# Designing a minibinder against an NrdH-like glutaredoxin

The target, an NrdH-like glutaredoxin from unclassified Caudoviricetes: MSPKITIYSTTTCQPCRIVSKRLDAAGLAHEKIDLDLEGQEERLASLKARLGVSTLHTPTVEVDGEVIMQGLDANALRDLIASRS

The starting binder, a 64-residue miniprotein: SSEEEDYEEILEAAKKMGFSEENAKQIAKHVVFMKGLEGEEREKMEAWLRRQMKDTLENGSEFQ

Computed backbone of the complex, before any changes:
């Protein structure tokens, strides 16, 4: 069955948009969550706490609950697409 | 590999420009990735990266 893929992003994160386009091109369904939007403050804080970081680099990508990318990582993106397509 | 050589070269250049080690690493990753892009996608990535670098250096904050 299809994996659950989440891209933690911001409204202005251009590399996040590119990652999303690459997943779309590979036929991999995902959601993109813009953490800088009003109402996302608690989600952002919880994510930082869970990852043990003071700065969340975007894109942060989670696949079936496992974070596989913290900040832009071309190799991680390639490996994700290769493993699921 | 040329990508690893590019990464190290850009990392050192960013440090010389005054970015912290952590920010310089992020900048280098993004520049290497950007070099594999073309057309409008590359233009948008370049504009975004320039804004990120400017904000980071001027505000002393961490690269997003």
């Amino acid at each position: 069955m299809s994996p659950k893929i989440t891209i933690y992003s911001t409204t202005t994160c251009q590399p996040c948009r590119i990652v999303s386009k690459r997943l779309d091109a590979a036929g991999l369904a995902h959601e993109k969550i813009d953490l800088d939007l009003e109402g996302q403050e608690e989600r952002l804080a919880s994510l930082k706490a869970r990852l043990g970081v003071s700065t969340l680099h975007t894109p942060t990508v989670e696949v079936d609950g496992e974070v596989i990318m913290q900040g832009l990582d071309a190799n991680a993106l390639r490996d994700l697409i290769a493993s699921r397509s | 590999s040329s990508e690893e050589e590019d990464y190290e070269e850009i990392l050192e250049a960013a440090k010389k420009m005054g970015f912290s080690e952590e920010n310089a690493k992020q900048i280098a990753k993004h520049v290497v990735f950007m070099k594999g892009l073309e057309g409008e996608e590359r233009e948008k990535m370049e504009a975004w990266l320039r804004r990120q670098m400017k904000d980071t250096l001027e505000n002393g904050s961490e690269f997003q």

The site includes the target's C13-Q14-P15 segment, a hydrophobic patch formed by I18, L72 and A74, and a loop running from T55 to T58. The binder meets the first two mainly with helices 2 and 3, and lays its C-terminal tail along the loop. All structures and binding effects here are computed rather than measured, so they may be mistaken.

Each design is compared with the parent sequence, the best one so far. Mutations always refer to the binder.

## The helices and the hydrophobic patch

F33M+E41W is predicted to weaken binding greatly. In the parent sequence, F33 on helix 2 covers target I18, L72 and A74, while E41 on helix 3 rests against I18. The mutant cannot be placed reliably on the target, so its contacts are unknown and neither mutation can be singled out.

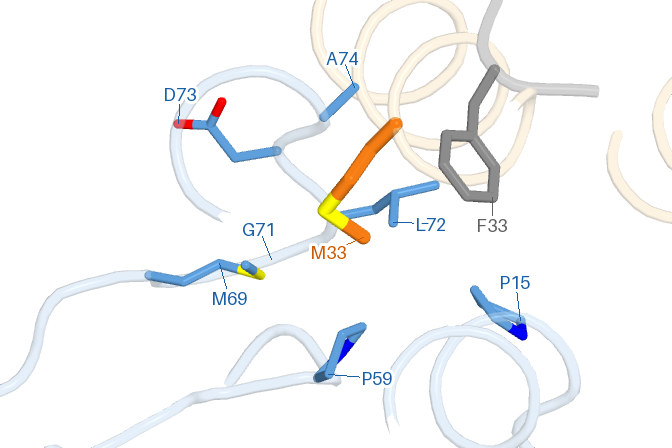
F33M overlaid on the parent's pose near target P15, L72 and A74, with the old side chain gray, the new one orange and target residues blue. Dashes in these pictures mark polar contacts in a single prediction; the description keeps to bonds found in a majority of the models.

F33S alone is expected to hurt badly. Serine makes no lasting contact with the target, and the binder shifts, losing the packing of its M45 on target Q14 and the backbone hydrogen bond from its Q64 to target T58. A small polar side chain probably cannot replace the broad, nonpolar ring on this patch.

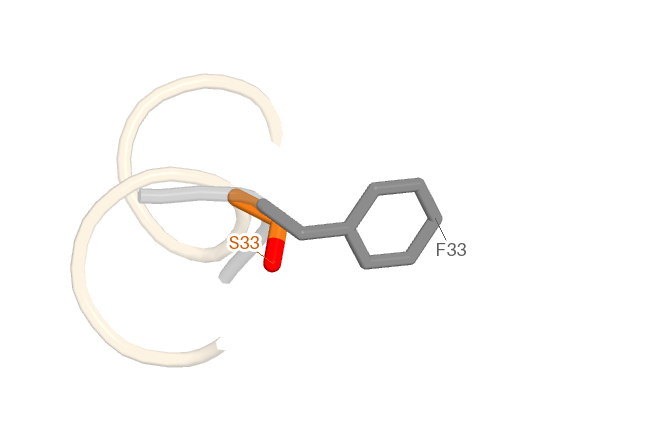
F33S, with the parent binder superimposed on the mutant's pose.

With E41D, predicted affinity is higher. Aspartate still touches target I18 and adds salt bridges to R17 and K21. The charge is unchanged, so the likely advantage is geometric: the shorter side chain holds its carboxylate where these basic residues can reach it. Binder F33 also picks up target R22, while binder M45 leaves I18. This design becomes the parent sequence.

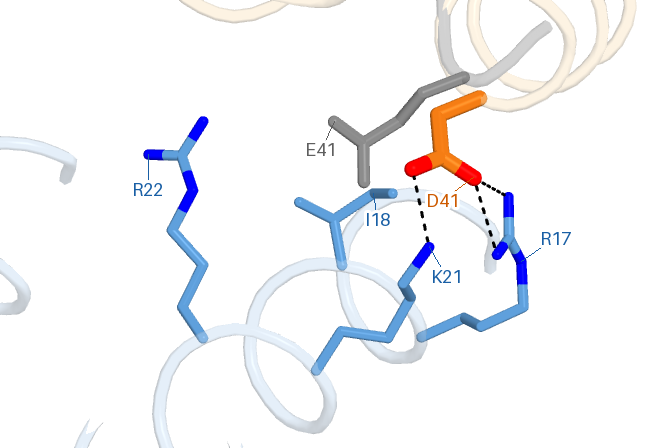
E41D beside target R17, I18, K21 and R22.

## The tail and the helical face

K44H+F63H is predicted to be very harmful. On helix 3, histidine keeps the lysine's contact with target Q14 and removes a positive charge from beside target R17, which seems favorable. In the tail, however, H63 loses the backbone hydrogen bond that F63 makes to target H57, and binder E62 and Q64 lose hydrogen bonds too. The loosened tail may outweigh any electrostatic relief.

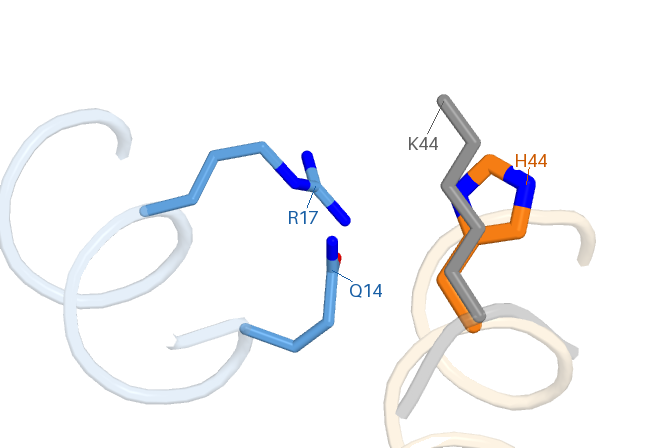
K44H with target Q14 and R17.

For H30F+E62L, computed binding goes down sharply. F30 on helix 2 lies against target P15 and L72, just as histidine does. L62 still touches target T55 but cannot form the glutamate's hydrogen bond to it, and the next two tail residues let go of target H57. The visible damage is in the tail, though H30F is not tested separately.

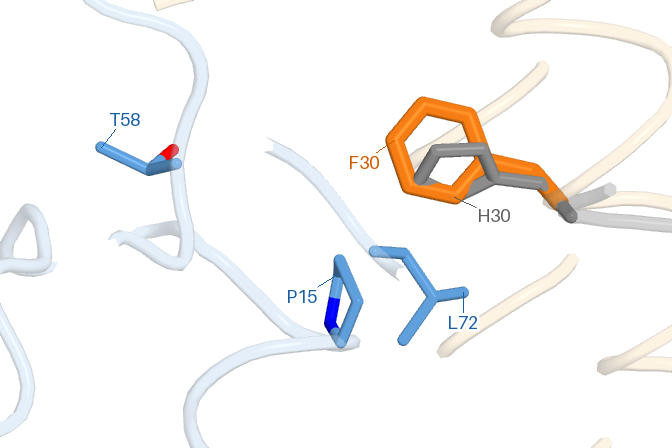
H30F among target P15, T58 and L72.

F63Y+Q64K is expected to hurt. K64 keeps the backbone bond to target H57 and adds one to T58, but Y63 gives up its own bond and only grazes T55 and H57. Binder H30 also leaves target P15, and binder D41 leaves I18. An added hydrogen bond need not pay for packing lost elsewhere.

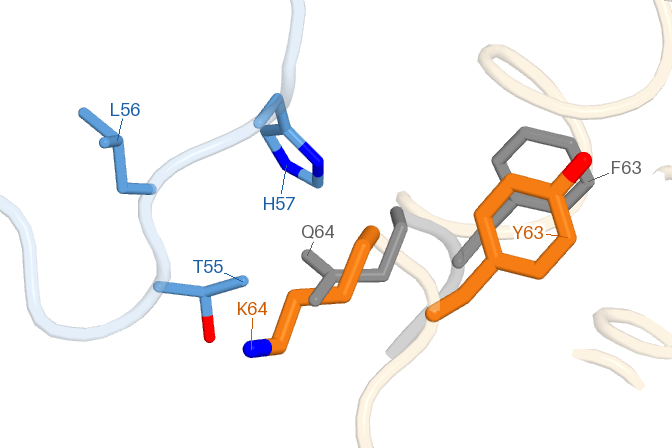
F63Y+Q64K along target T55, L56 and H57.

Predicted affinity is much lower with F33Y+Q64V. Tyrosine preserves the ring's packing on target I18, L72 and A74 and hydrogen-bonds to R22. Valine loses the backbone bond to target H57 and only brushes the loop. Its branched side chain may fit the tail poorly, or the tyrosine hydroxyl may carry a cost that the contacts do not reveal.

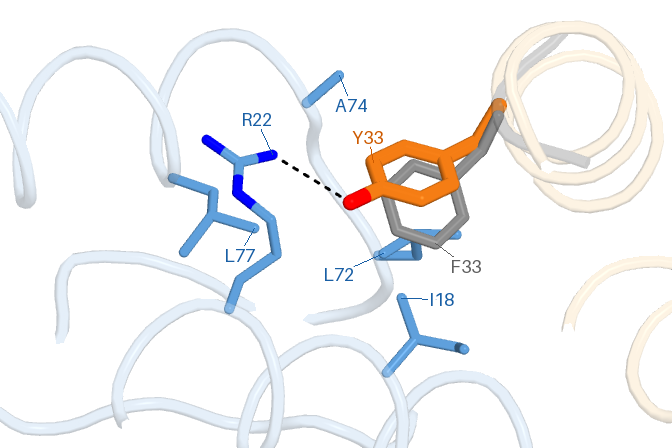
F33Y with target I18, R22, L72, A74 and L77.

## Around target H57

E22L+Q64F is predicted to strengthen binding. On helix 2, L22 just reaches target H57, whereas glutamate has no stable contact. F64 trades the backbone bond to H57 for backbone pairing with target L56 and T58.

The neighbors rearrange as well. Binder N23 hydrogen-bonds to H57, and binder Q26 packs against H57 and G71. Binder E62 leaves target T55 for a salt bridge with K48, and binder F63 gives up its bond to H57 and settles among target T10, L35, D36, L44 and L56. The gain plausibly comes from this reseating of the tail and helix 2, though it cannot be assigned to either mutation alone. Both are carried forward in the new parent sequence.

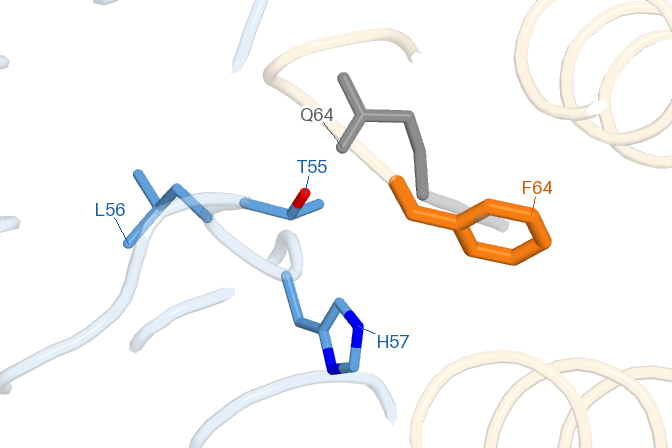
Q64F next to target T55, L56 and H57.

L22S is predicted to be harmless, with binding about the same. Serine skims target H57 much as leucine does, suggesting that a hydrophobic side chain is not needed here. With no gain, the parent sequence keeps leucine.

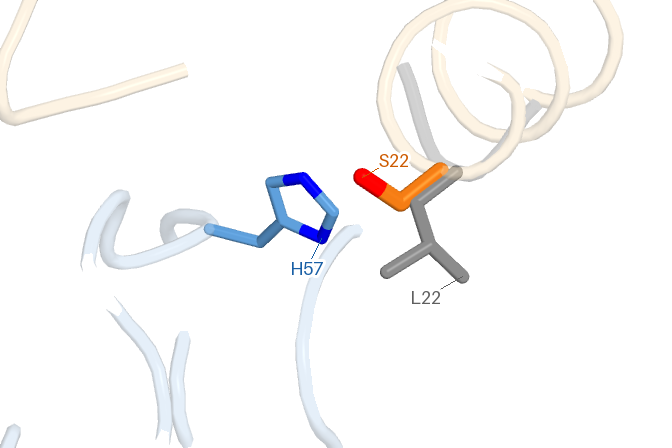
L22S near target H57.

Computed binding goes down with L22F. The ring packs more fully on target H57, and binder F64 gains a backbone bond to that residue, but binder N23 and Q26 lose their hold on it. The salt bridge from binder E62 to target K48 also breaks. Since leucine and serine both fit, the bulkier ring probably displaces more useful contacts.

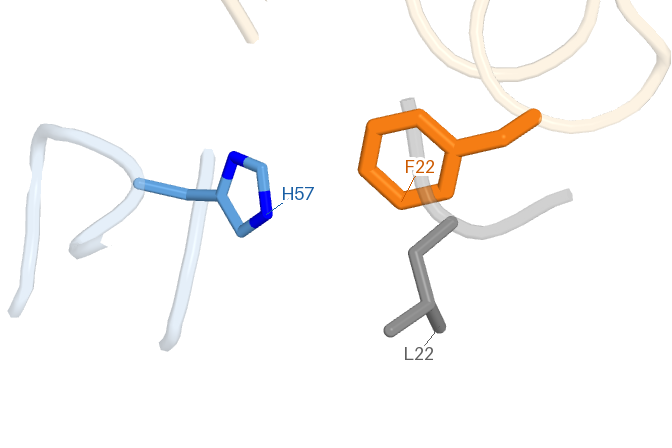
L22F near target H57.

## The tail's pocket and the helix anchors

E62K+F63Y is predicted to weaken binding. K62 retains the glutamate's backbone pairing with target L56, but the reversed charge removes the salt bridge to target K48. Y63 touches only T10 and L44 of the pocket that phenylalanine occupies, perhaps because its hydroxyl suits the leucine-rich surroundings poorly. Either loss could account for the result.

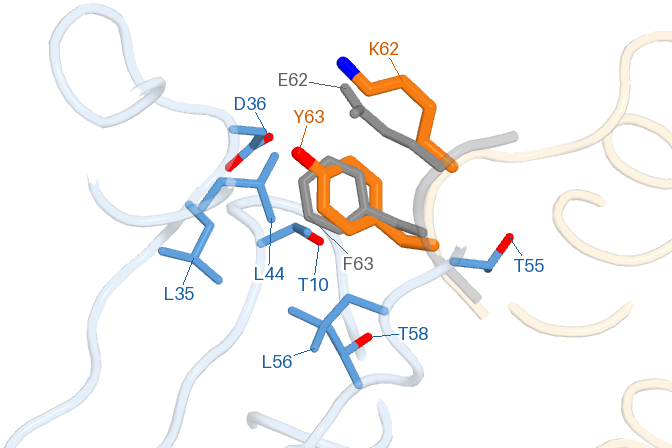
E62K+F63Y with target T10, L35, D36, L44 and L56.

F33T+L37P is expected to hurt severely. Threonine removes the ring from the target's hydrophobic patch, while proline restricts the backbone in the loop between helices 2 and 3, where L37 lightly touches target I18 and R22. No dependable pose emerges. The result agrees with F33S, although proline may contribute.

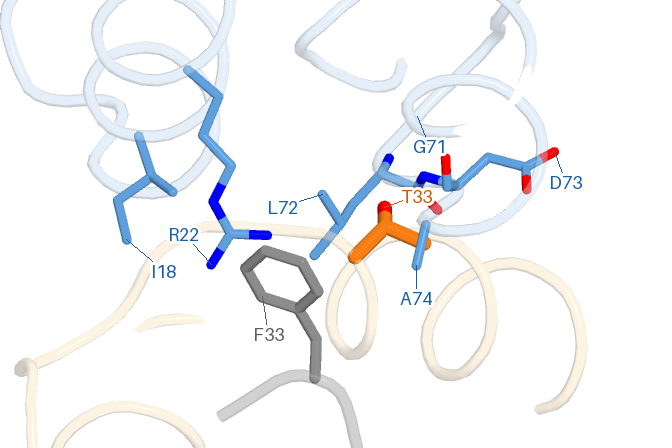
F33T overlaid on the parent's pose near target I18, R22, L72 and A74.

With E62L+F64L, predicted affinity is lower. L62 loses both the salt bridge to target K48 and the backbone bond to L56. L64 rests on target T55 instead of pairing with L56 and T58, and binder N23 and Q26 leave H57. Side chains can evidently influence backbone hydrogen bonds, presumably by setting how the tail lies.

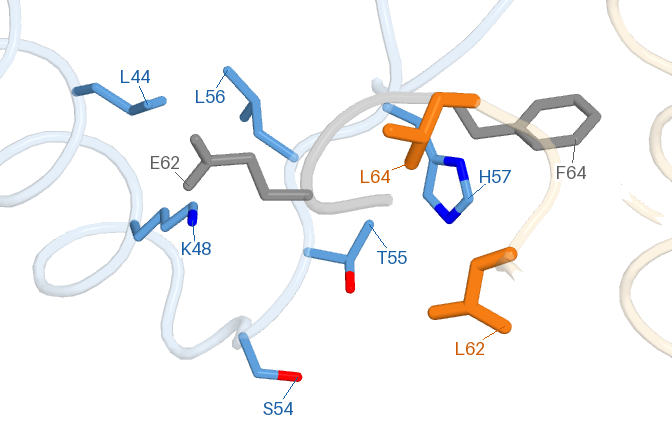
E62L+F64L beside target K48, T55, L56 and H57.

W48H, on helix 3, leaves computed binding essentially unchanged. Like tryptophan, histidine hydrogen-bonds to the backbone of target T12 and packs on C13, Q14 and P15. Both side chains offer a flat ring with an NH donor, which may be all this spot needs. The parent sequence retains tryptophan.

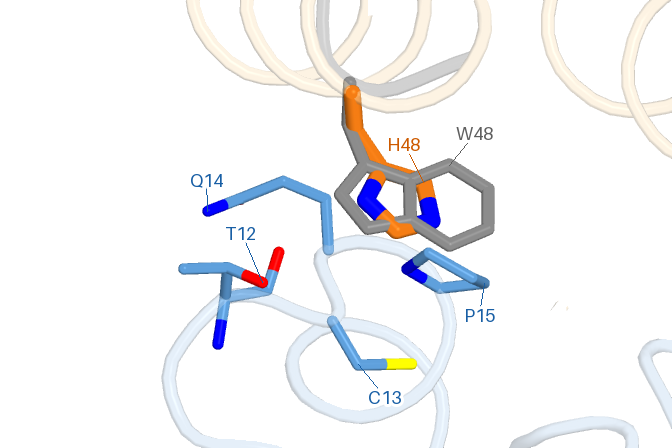
W48H against target T12, C13, Q14 and P15.

D41W+E62Y is predicted to be very harmful. W41 lies across target R17, I18 and K21 but cannot form the aspartate's salt bridges. Y62 gives up target K48 and L56 for contact with T55, and binder N23 and Q26 again leave H57. Aromatic packing appears to be a poor exchange for charge pairing, although the two positions are not separated here.

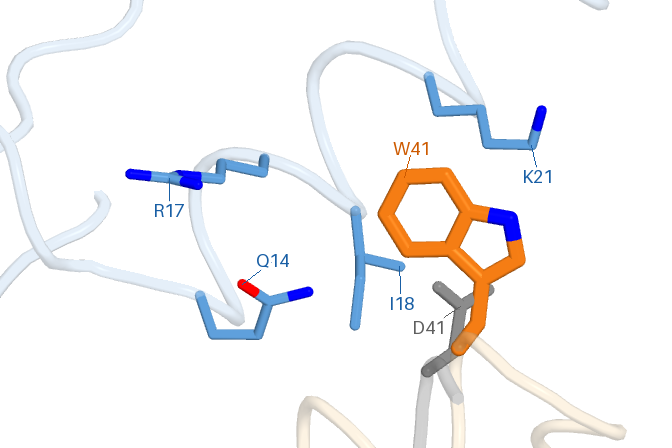
D41W with target Q14, R17, I18 and K21.

For N23D+F63N, computed binding goes down. D23 loses the asparagine's hydrogen bond to target H57, and the small, polar N63 vacates the pocket. Binder Q26 also loses its contacts with target H57, G71 and L72. A new backbone bond from binder F64 to H57 apparently does not compensate.

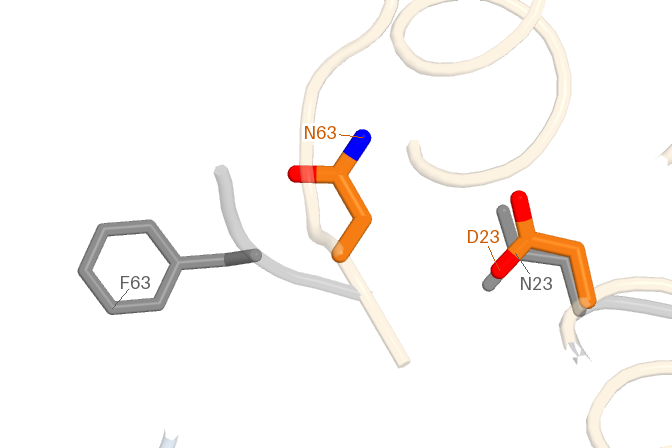
N23D+F63N, with the parent binder superimposed on the mutant's pose.

S61I+F63Y is expected to hurt. In the tail, isoleucine loses the serine's backbone bond to target T55, and Y63 sits outside the pocket, only brushing target H57. Binder N23 and Q26 release H57 as well. Every design containing F63Y has lower predicted affinity than its parent, but each also carries another mutation.

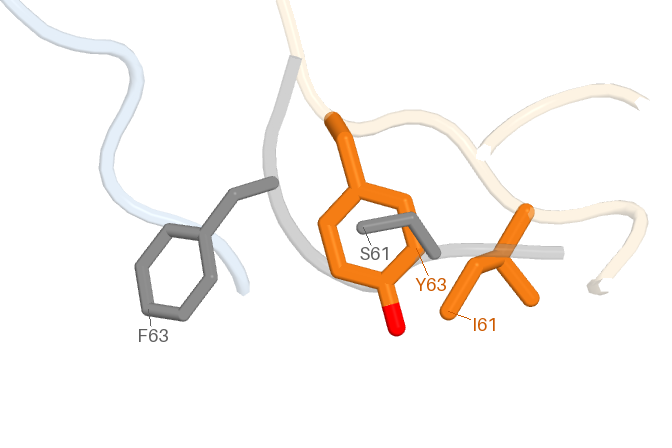
S61I+F63Y, with the parent binder superimposed on the mutant's pose.

L37I+E62A is predicted to weaken binding considerably. I37 packs more firmly on target I18 than leucine does, and binder G36 and F33 gain contacts with target R22 and L77, respectively. Yet A62 holds neither target K48 nor L56, and binder N23 and Q26 slip from H57. The binder seems to gain at one edge of the site while losing more at the other.

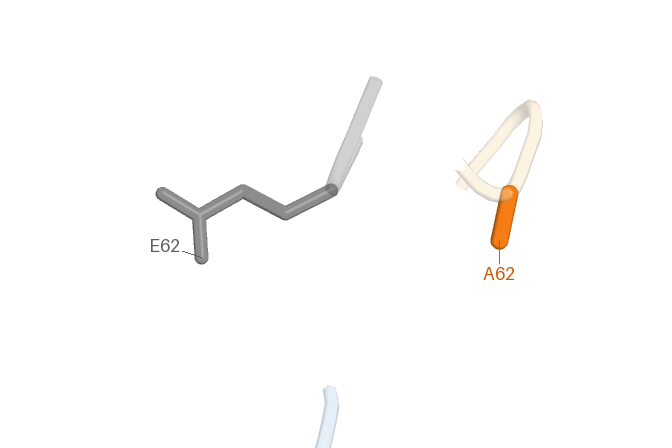
E62A, with the parent binder superimposed on the mutant's pose.

## What the target asks of a binder

The best design carries E22L+E41D+Q64F. Its interface is modelled with confidence, and its predicted affinity is much higher than that of the starting binder.

Its sequence is: SSEEEDYEEILEAAKKMGFSELNAKQIAKHVVFMKGLEGEDREKMEAWLRRQMKDTLENGSEFF

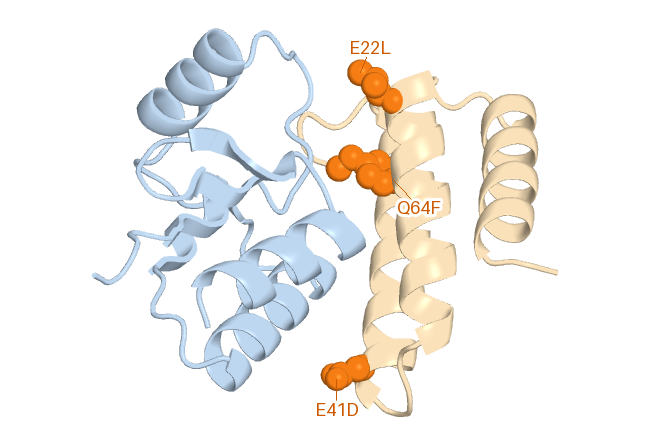
The final complex, with the target pale blue, the binder pale orange and the mutated side chains as orange spheres.

On the helices, the predictions favor phenylalanine at binder position 33, covering target I18, L72 and A74, and aspartate at 41, pairing with target R17 and K21. Position 48 accepts either tryptophan or histidine as a hydrogen-bonding ring beside target T12 to P15. Binder H30 packs on target P15 and L72, while binder N23 and Q26 supply polar side chains around target H57. Position 22 tolerates leucine or serine.

In the tail, they favor S61 bonded to target T55, E62 paired with target K48, F63 in the leucine-lined pocket, and F64 with its backbone against target L56 and T58. These preferences are less certain individually, because every tail mutation is tested alongside another.

The predictions argue against a small polar residue at binder position 33, a bulky ring at 22, and replacing the acids at 41 and 62 with uncharged or basic side chains. They also disfavor extra local packing that comes at the cost of the tail's backbone bonds or the contacts around target H57.